# Fitting an antibody to heat shock protein HspQ

The binder covers a patch of strands, loops and helices on HspQ, a heat shock protein from Gammaproteobacteria. This surface mixes charged and polar side chains with hydrophobic ones.

Target sequence: MENDILFNIGQLIYHKKFNYRGVIIDVDPHFMLTEQWYQKMANSQPPKDQPWYHVLVHNSAQQTYVAQRNLTDDKSQKPINHPEIDHHFSGFSEGKYNLGLRIN

Starting antibody Fv: VH: QVQLVQSGAEVKKPGASVKVSCKGSGYDEDYLDVHWVRQAPGQRLEWIGEIFLQYDFRRYNQKFKGRVTLTVDISASTAYMELSSLRSEDTAVYYCARPDESDYSFLIWGQGTLVTVSS VL: DVVMTQSPLSLPVTPGEPASISCRSSQSVQLPGFFDLLNWYLQKPGQSPQLLIYGADDRASGVPDRFSGSGSGTDFTLKISRVEAEDVGVYYCMQHIIRPRTFGQGTKVEIK

Predicted starting complex, target first:
Amino acid sequence: MENDILFNIGQLIYHKKFNYRGVIIDVDPHFMLTEQWYQKMANSQPPKDQPWYHVLVHNSAQQTYVAQRNLTDDKSQKPINHPEIDHHFSGFSEGKYNLGLRIN
Amino acid sequence: QVQLVQSGAEVKKPGASVKVSCKGSGYDEDYLDVHWVRQAPGQRLEWIGEIFLQYDFRRYNQKFKGRVTLTVDISASTAYMELSSLRSEDTAVYYCARPDESDYSFLIWGQGTLVTVSS
Amino acid sequence: DVVMTQSPLSLPVTPGEPASISCRSSQSVQLPGFFDLLNWYLQKPGQSPQLLIYGADDRASGVPDRFSGSGSGTDFTLKISRVEAEDVGVYYCMQHIIRPRTFGQGTKVEIK
Repeated sequence: MENDILFNIGQLIYHKKFNYRGVIIDVDPHFMLTEQWYQKMANSQPPKDQPWYHVLVHNSAQQTYVAQRNLTDDKSQKPINHPEIDHHFSGFSEGKYNLGLRIN
Repeated sequence: QVQLVQSGAEVKKPGASVKVSCKGSGYDEDYLDVHWVRQAPGQRLEWIGEIFLQYDFRRYNQKFKGRVTLTVDISASTAYMELSSLRSEDTAVYYCARPDESDYSFLIWGQGTLVTVSS
Repeated sequence: DVVMTQSPLSLPVTPGEPASISCRSSQSVQLPGFFDLLNWYLQKPGQSPQLLIYGADDRASGVPDRFSGSGSGTDFTLKISRVEAEDVGVYYCMQHIIRPRTFGQGTKVEIK
């Protein structure tokens, strides 16, 4: 099915439409916010029945909620500058953030 | 009318397992998204985990990793939570909850199932 | 995990008077556009929790307008403009910005 989760927690991603880098901190298998949020914030009308991600935005204090269709892998291998990074991750190596504990 | 009806109270010894059921009625049964939450006596509500079967998606609170199994029987419209290796600290009321279709906000709750773990 | 802290933990109220409950989160629960992923629940004696407020300030269907929510980011308030006897119970805030979903300690509202 087209619903496969393609990106993992700690993975660097690039938003194809708004051209920013970020790191994934959580994933939903489908859209899980309100219709009010969707109508106001999701102008491109991305599919609700595919994965959506919580993302810390590089060079920002913002956290966003982004449809899988709008994301691609970030090939820069560079860390994310965000004030909440250490709340979520213990380290950065090989272009990925690590949780510090095994998470299944 | 939409309802979640849970199985009856259980008394268990430490080290045993318990399986709590949560039967839905009055829904469109095609997509059963279920959360599980517990409340120990005098304690805050604690999220256990969730199962979104149509997406083959399960997520557990790490406090329960390895002890909780969440399943759904679609033909019976019934979700199950199994908690193994029970301890006295697991004595609690266990709730199932279903999010609202339009804003995933734990809108509909089962009546709760008391699980008592005592020697 | 996001820690949710409520105050007060116990709130005796005279019927007909207002009540106010505070909830603070250890990190922001806000998405862009001023959408706070913060819910309020009421658990009446002997009952399951019920949703009162979602999105920090939107009342769930069937919830009386004496209940209102406010706040943003990390600091939230639930207000009851005139407390009625049926409002007795324990009030919880919950965040759903990130897993695990976490609840405040609860605020027990009682009639004096």

The structures and binding effects described here all come from computation, not experiment. Binder residues carry H: for the heavy chain or L: for the light chain, target residues have no prefix, and numbering is sequential along each chain. Each round is compared with the parent sequence, the best design so far, which changes only when a variant improves on it.

## Round 1: H:F106M

H:F106, in CDR-H3, makes no lasting contact with the target. What is the verdict on methionine here?

Result: Detrimental, by prediction. The variant cannot be placed reliably on HspQ. The ring may support the loop's shape from within the antibody.

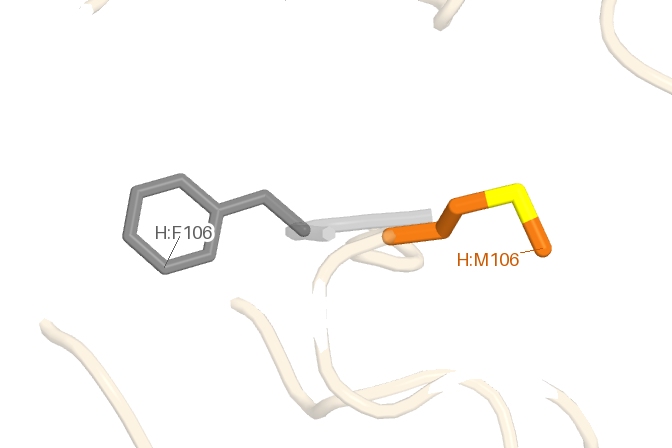
H:F106M overlaid on the parent's pose, with the old side chain gray and the new one orange; target residues, blue in other close-ups, are too distant to appear. These views use one predicted model apiece and draw its polar contacts as dashes; the text follows the consensus of the predictions, so the two can differ.

## Round 2: L:R99N

L:R99, in CDR-L3, forms salt bridges with D26 and D28 and hydrogen-bonds to the V27 backbone. Would asparagine tighten or loosen the grip?

Result: Loosen it, the model suggests. No dependable binding arrangement emerges, probably because a short, neutral side chain cannot satisfy the two acids.

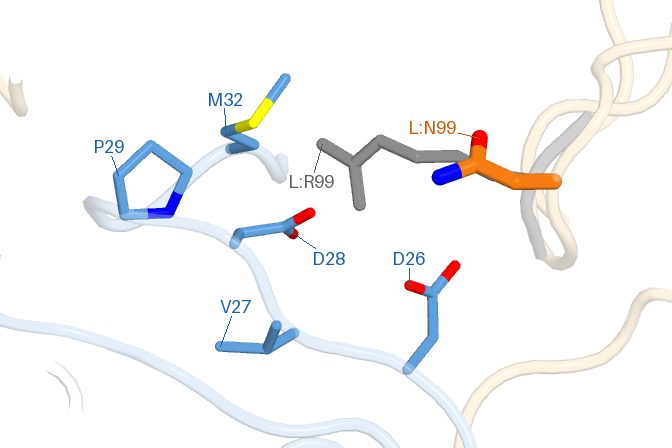
L:R99N overlaid on the parent's pose, near D26, V27 and D28.

## Round 3: H:S102Y, L:F35N, L:L37Q

H:S102 grazes L33, T34 and E35. In CDR-L1, L:F35 lies against Q36, W37, K40 and M41, and L:L37 against L33. True or false: these substitutions would cost some binding.

Result: True, predicted binding is lost, and the bound position becomes uncertain. Making two hydrophobic contacts polar could explain it, though the bulky tyrosine may also contribute.

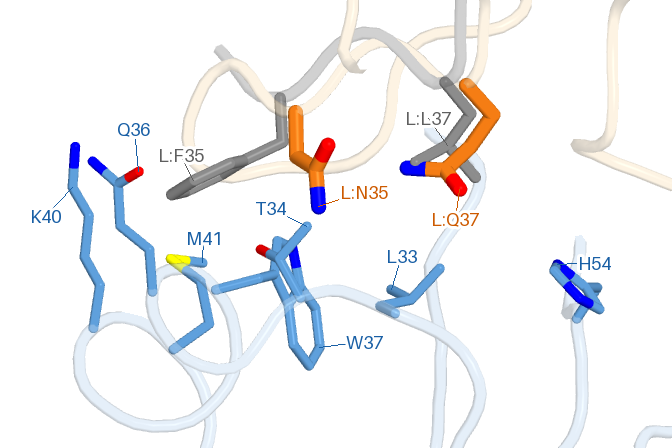
L:F35N and L:L37Q beside L33, W37, K40 and M41.

## Round 4: H:Y104G

H:Y104, in CDR-H3, hydrogen-bonds to H30 and rests on H30, F31 and M32. Verdict on glycine?

Result: Predicted to be detrimental. The complex is no longer modelled with confidence. Glycine removes the whole side chain and may leave the loop too flexible.

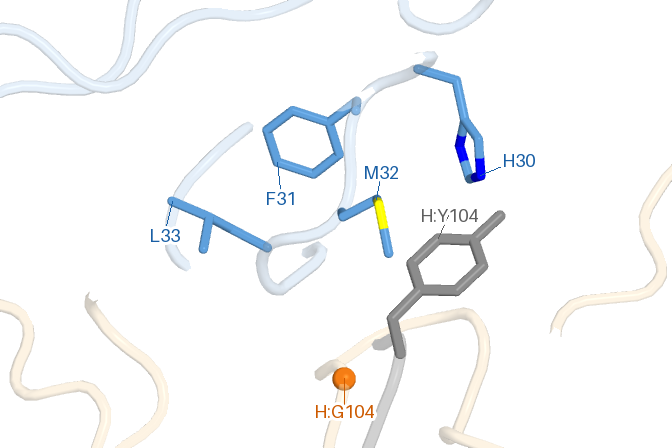
H:Y104G beside H30, F31 and M32.

## Round 5: H:E101T

H:E101, also in CDR-H3, has no consistent partner on HspQ. Would threonine tighten or loosen the grip?

Result: Tighten it, in the model, so H:E101T is kept. Threonine has no consistent partner either, and H:Y104 loses touch with F31, so the contacts do not explain the gain.

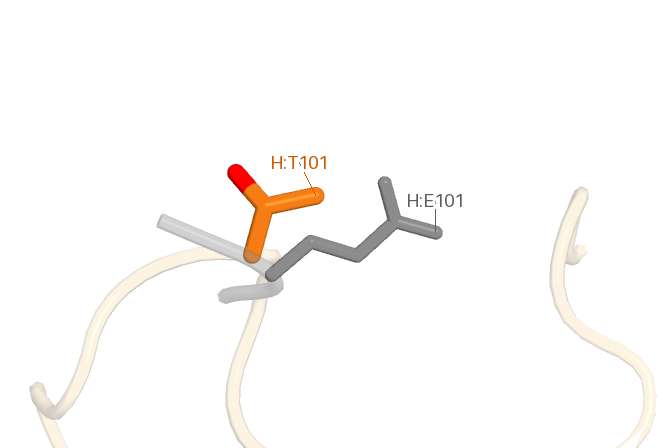
H:E101T, with no target residue near enough to draw.

## Round 6: H:F57Y, L:P32D

H:F57, in CDR-H2, touches I5 and P29. L:P32 meets Q63 and T64, and its backbone hydrogen-bonds to W37. True or false: this pair of substitutions would weaken binding.

Result: False; predicted binding improves, and both carry forward. H:Y57 keeps the ring's contacts and adds a hydrogen bond to the V27 backbone. L:D32 hydrogen-bonds to W37, touches M41 and T64, and pairs backbone to backbone with Q63, while L:F34 gains K40 and M41. The added hydrogen bonds plausibly help, but neither substitution can be credited alone.

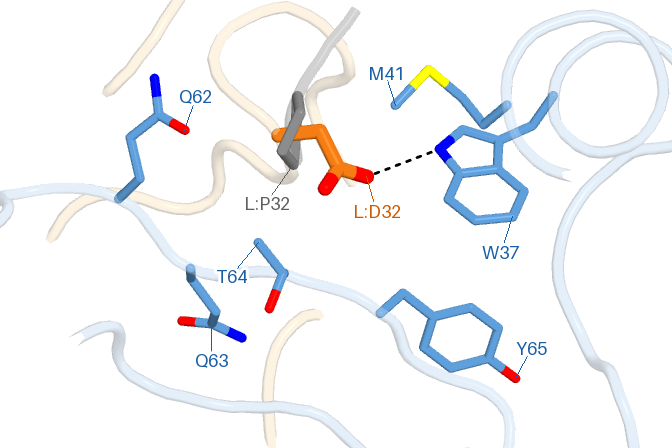
L:P32D among W37, M41, Q63 and T64.

## Round 7: H:D33A, H:Y55Q, L:F34V

H:D33, in CDR-H1, hydrogen-bonds to H30. H:Y55, in CDR-H2, contacts P29, H30 and D49, and L:F34 leans on K40 and M41. Verdict on shrinking all three?

Result: Neutral, as computed, and the parent sequence stays. Alanine and valine make no lasting contacts, and glutamine retains only P29. New contacts elsewhere, including a hydrogen bond from H:R59 to the V27 backbone, may compensate.

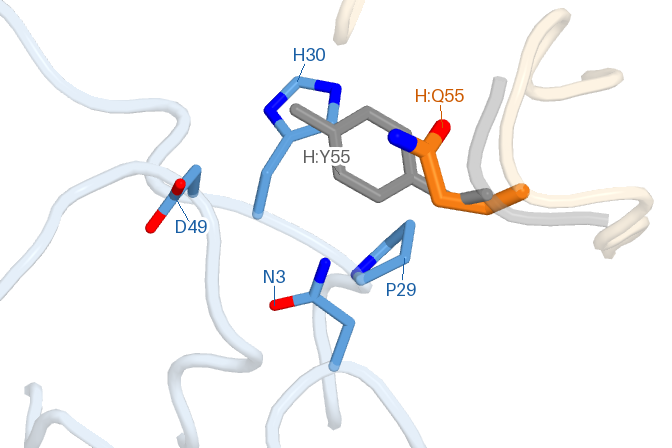
H:Y55Q near P29, H30 and D49.

## Round 8: H:D33A, H:Y55Q, H:Y57F

H:D33 and H:Y55 both meet H30, while H:Y57 touches I5 and P29 and bonds to V27. Would these substitutions tighten or loosen the grip?

Result: Loosen it, by prediction. H:Q55 touches P29 and H30, and H:F57 keeps I5 and P29, but the hydrogen bonds made by H:D33 and H:Y57 disappear. Their combined loss is a plausible cause.

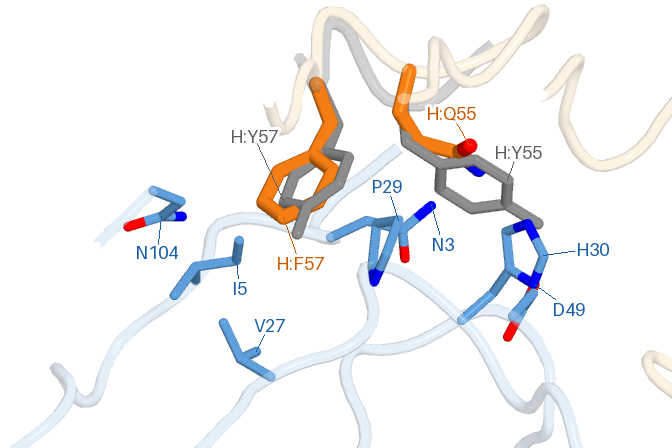
H:Y57F and H:Y55Q near I5, V27, P29 and H30.

## Round 9: H:Y55Q

H:Y55 spans P29, H30 and D49. True or false: glutamine here, on its own, would cost some binding.

Result: False; the design gains predicted binding, and H:Y55Q joins the parent sequence. Glutamine keeps P29 and H30 but drops D49, which offers no clear reason for the gain. It does suggest that the accompanying substitutions hold back rounds 7 and 8.

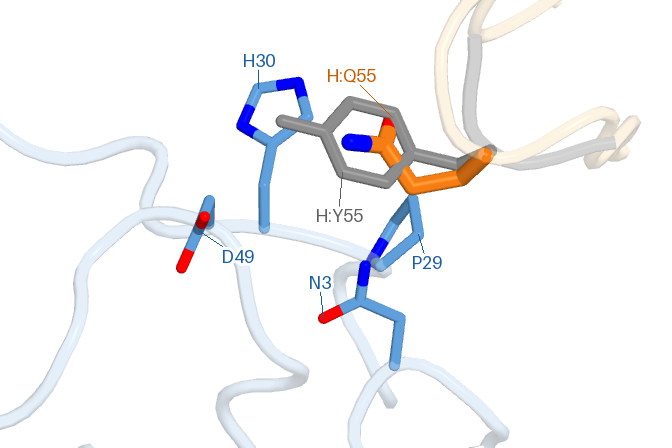
H:Y55Q with N3, P29, H30 and D49.

## Round 10: H:Y31N, L:L31I, L:G33N

H:Y31 makes no stable target contact. L:L31 meets L33, H54, Q63, T64 and Y65, and L:G33 only brushes Q62. Verdict on this trio?

Result: Beneficial, in the model, and all three are kept. H:N31 remains unengaged, L:I31 sits against W37 and Q63, L:N33 reaches Q62, and L:D32 now also presses on W37. CDR-L1 may fit better, though the individual effects cannot be separated.

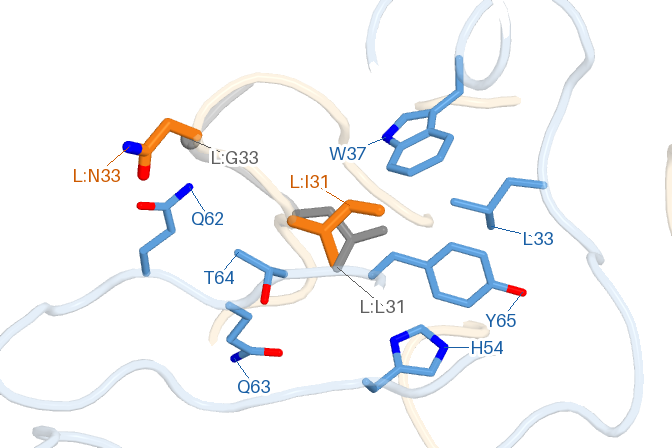
L:L31I and L:G33N near W37, Q62 and Q63.

## Round 11: H:Q55Y

H:Q55 lies against P29 and H30. Would restoring tyrosine tighten or loosen the grip?

Result: Neither is expected, so glutamine stays. Tyrosine regains D49, while L:I31 trades W37 for H54 and T64. Glutamine's earlier advantage apparently depends on the surrounding sequence.

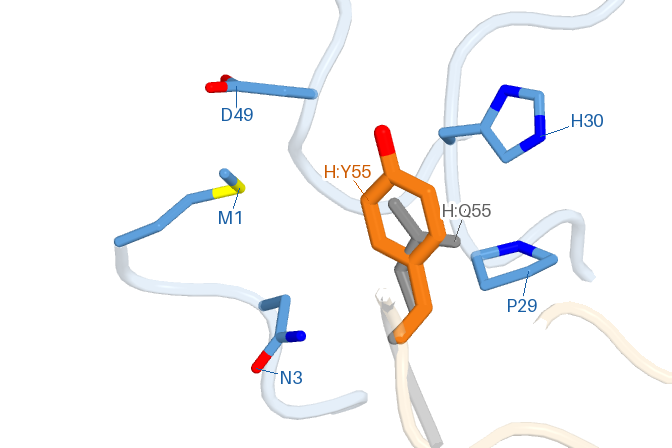
H:Q55Y beside P29, H30 and D49.

## Round 12: L:Q30L, L:F34V

L:Q30 skims Q63, and L:F34 covers W37, K40 and M41. True or false: these substitutions would sacrifice some binding.

Result: False; computed binding is retained, though neither is adopted. Leucine also just skims Q63, and valine keeps only K40. New contacts from L:I31 and L:D32 to T64 may offset the missing ring.

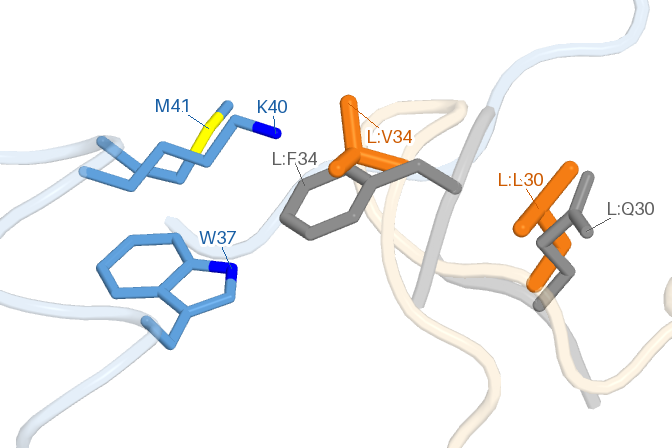
L:F34V and L:Q30L with W37, K40 and M41.

## Round 13: L:F35Y

L:F35 now rests on W37 alone. Verdict on adding a hydroxyl?

Result: Predicted to be neutral, and phenylalanine stays. Tyrosine keeps the same contact, suggesting that either ring serves. L:D32 loses its hydrogen bond and packing with W37 at no evident cost.

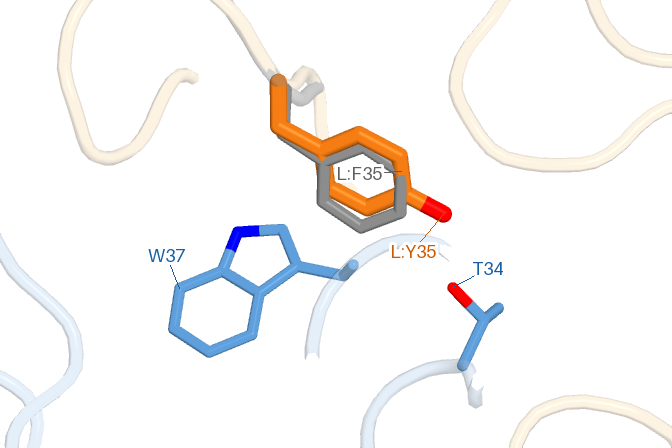
L:F35Y beside T34 and W37.

## Round 14: H:Q55T, L:D32Q, L:F34E

H:Q55 touches P29 and H30, L:D32 hydrogen-bonds to W37 and Q63, and L:F34 lies across W37, K40 and M41. Would these substitutions tighten or loosen the grip?

Result: Loosen it, according to the model. Threonine scarcely reaches P29. L:Q32 keeps the backbone bond to Q63 and touches W37 without hydrogen-bonding to it. L:E34 exchanges the ring's packing for a salt bridge with K40, which seemingly cannot repay the combined losses.

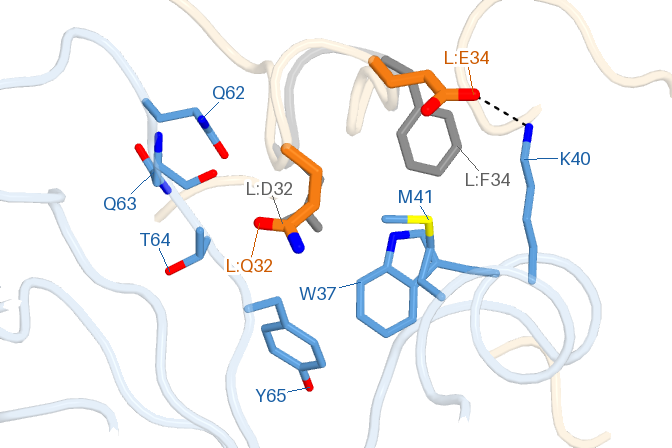
L:D32Q and L:F34E near W37, K40, M41 and Q63.

## Round 15: H:R59I, L:D32N, L:R101G

H:R59, in CDR-H2, forms a salt bridge with D26. L:D32 engages W37, M41 and Q63, and L:R101, in CDR-L3, lies at the fringe of D26, D28 and M32. True or false: these substitutions would cost some binding.

Result: True, and the predicted loss is large. No trustworthy complex emerges. Removing two positive charges near D26 and D28 is a likely cause, although L:D32N may share the blame.

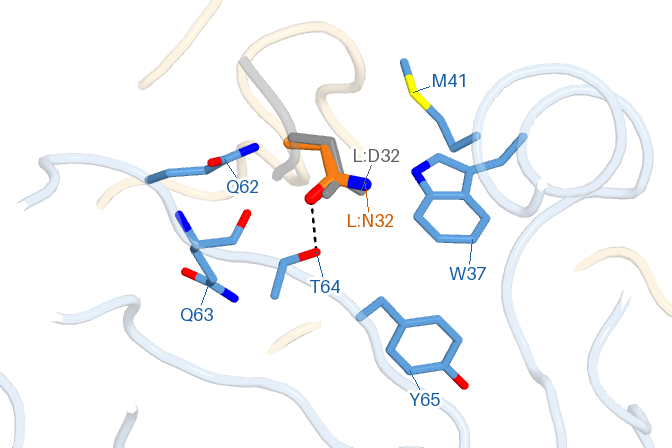
L:D32N near W37, M41 and Q63.

## What does HspQ want from a binder?

The best design comes from round 10 and is predicted to bind far better than the start, with a confidently modelled interface. It carries H:Y31N, H:Y55Q, H:F57Y, H:E101T, L:L31I, L:P32D and L:G33N.

Final sequence: VH: QVQLVQSGAEVKKPGASVKVSCKGSGYDEDNLDVHWVRQAPGQRLEWIGEIFLQQDYRRYNQKFKGRVTLTVDISASTAYMELSSLRSEDTAVYYCARPDTSDYSFLIWGQGTLVTVSS VL: DVVMTQSPLSLPVTPGEPASISCRSSQSVQIDNFFDLLNWYLQKPGQSPQLLIYGADDRASGVPDRFSGSGSGTDFTLKISRVEAEDVGVYYCMQHIIRPRTFGQGTKVEIK

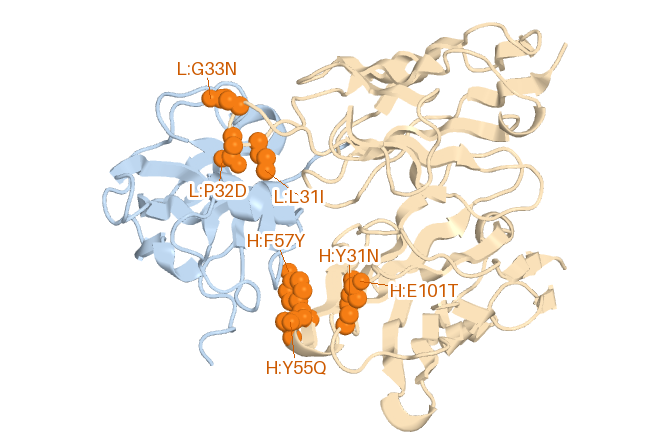
The final complex, with HspQ pale blue, the binder pale orange and the substituted side chains as orange spheres.

The predictions favor positive charge facing D26 and D28, most clearly L:R99 and probably H:R59. Around P29 and H30, the preferred design combines the rings of H:F52 and H:Y57 with a hydrogen bond from H:D33, while H:55 accepts glutamine or tyrosine.

Around W37, M41 and Q63, they favor a CDR-L1 that mixes hydrophobic L:I31 and an aromatic L:35 with polar L:D32 and L:N33, and keeps L:L37 against L33. L:34 appears to tolerate a smaller hydrophobic side chain.

They argue against stripping arginines from beside the acidic patch, making the CDR-L1 rings small and polar or charged, or dropping several hydrogen bonds together. In CDR-H3 they favor H:T101, H:Y104 and H:F106, although none is a steady contact in the final complex, so a residue without a target partner should not be assumed dispensable.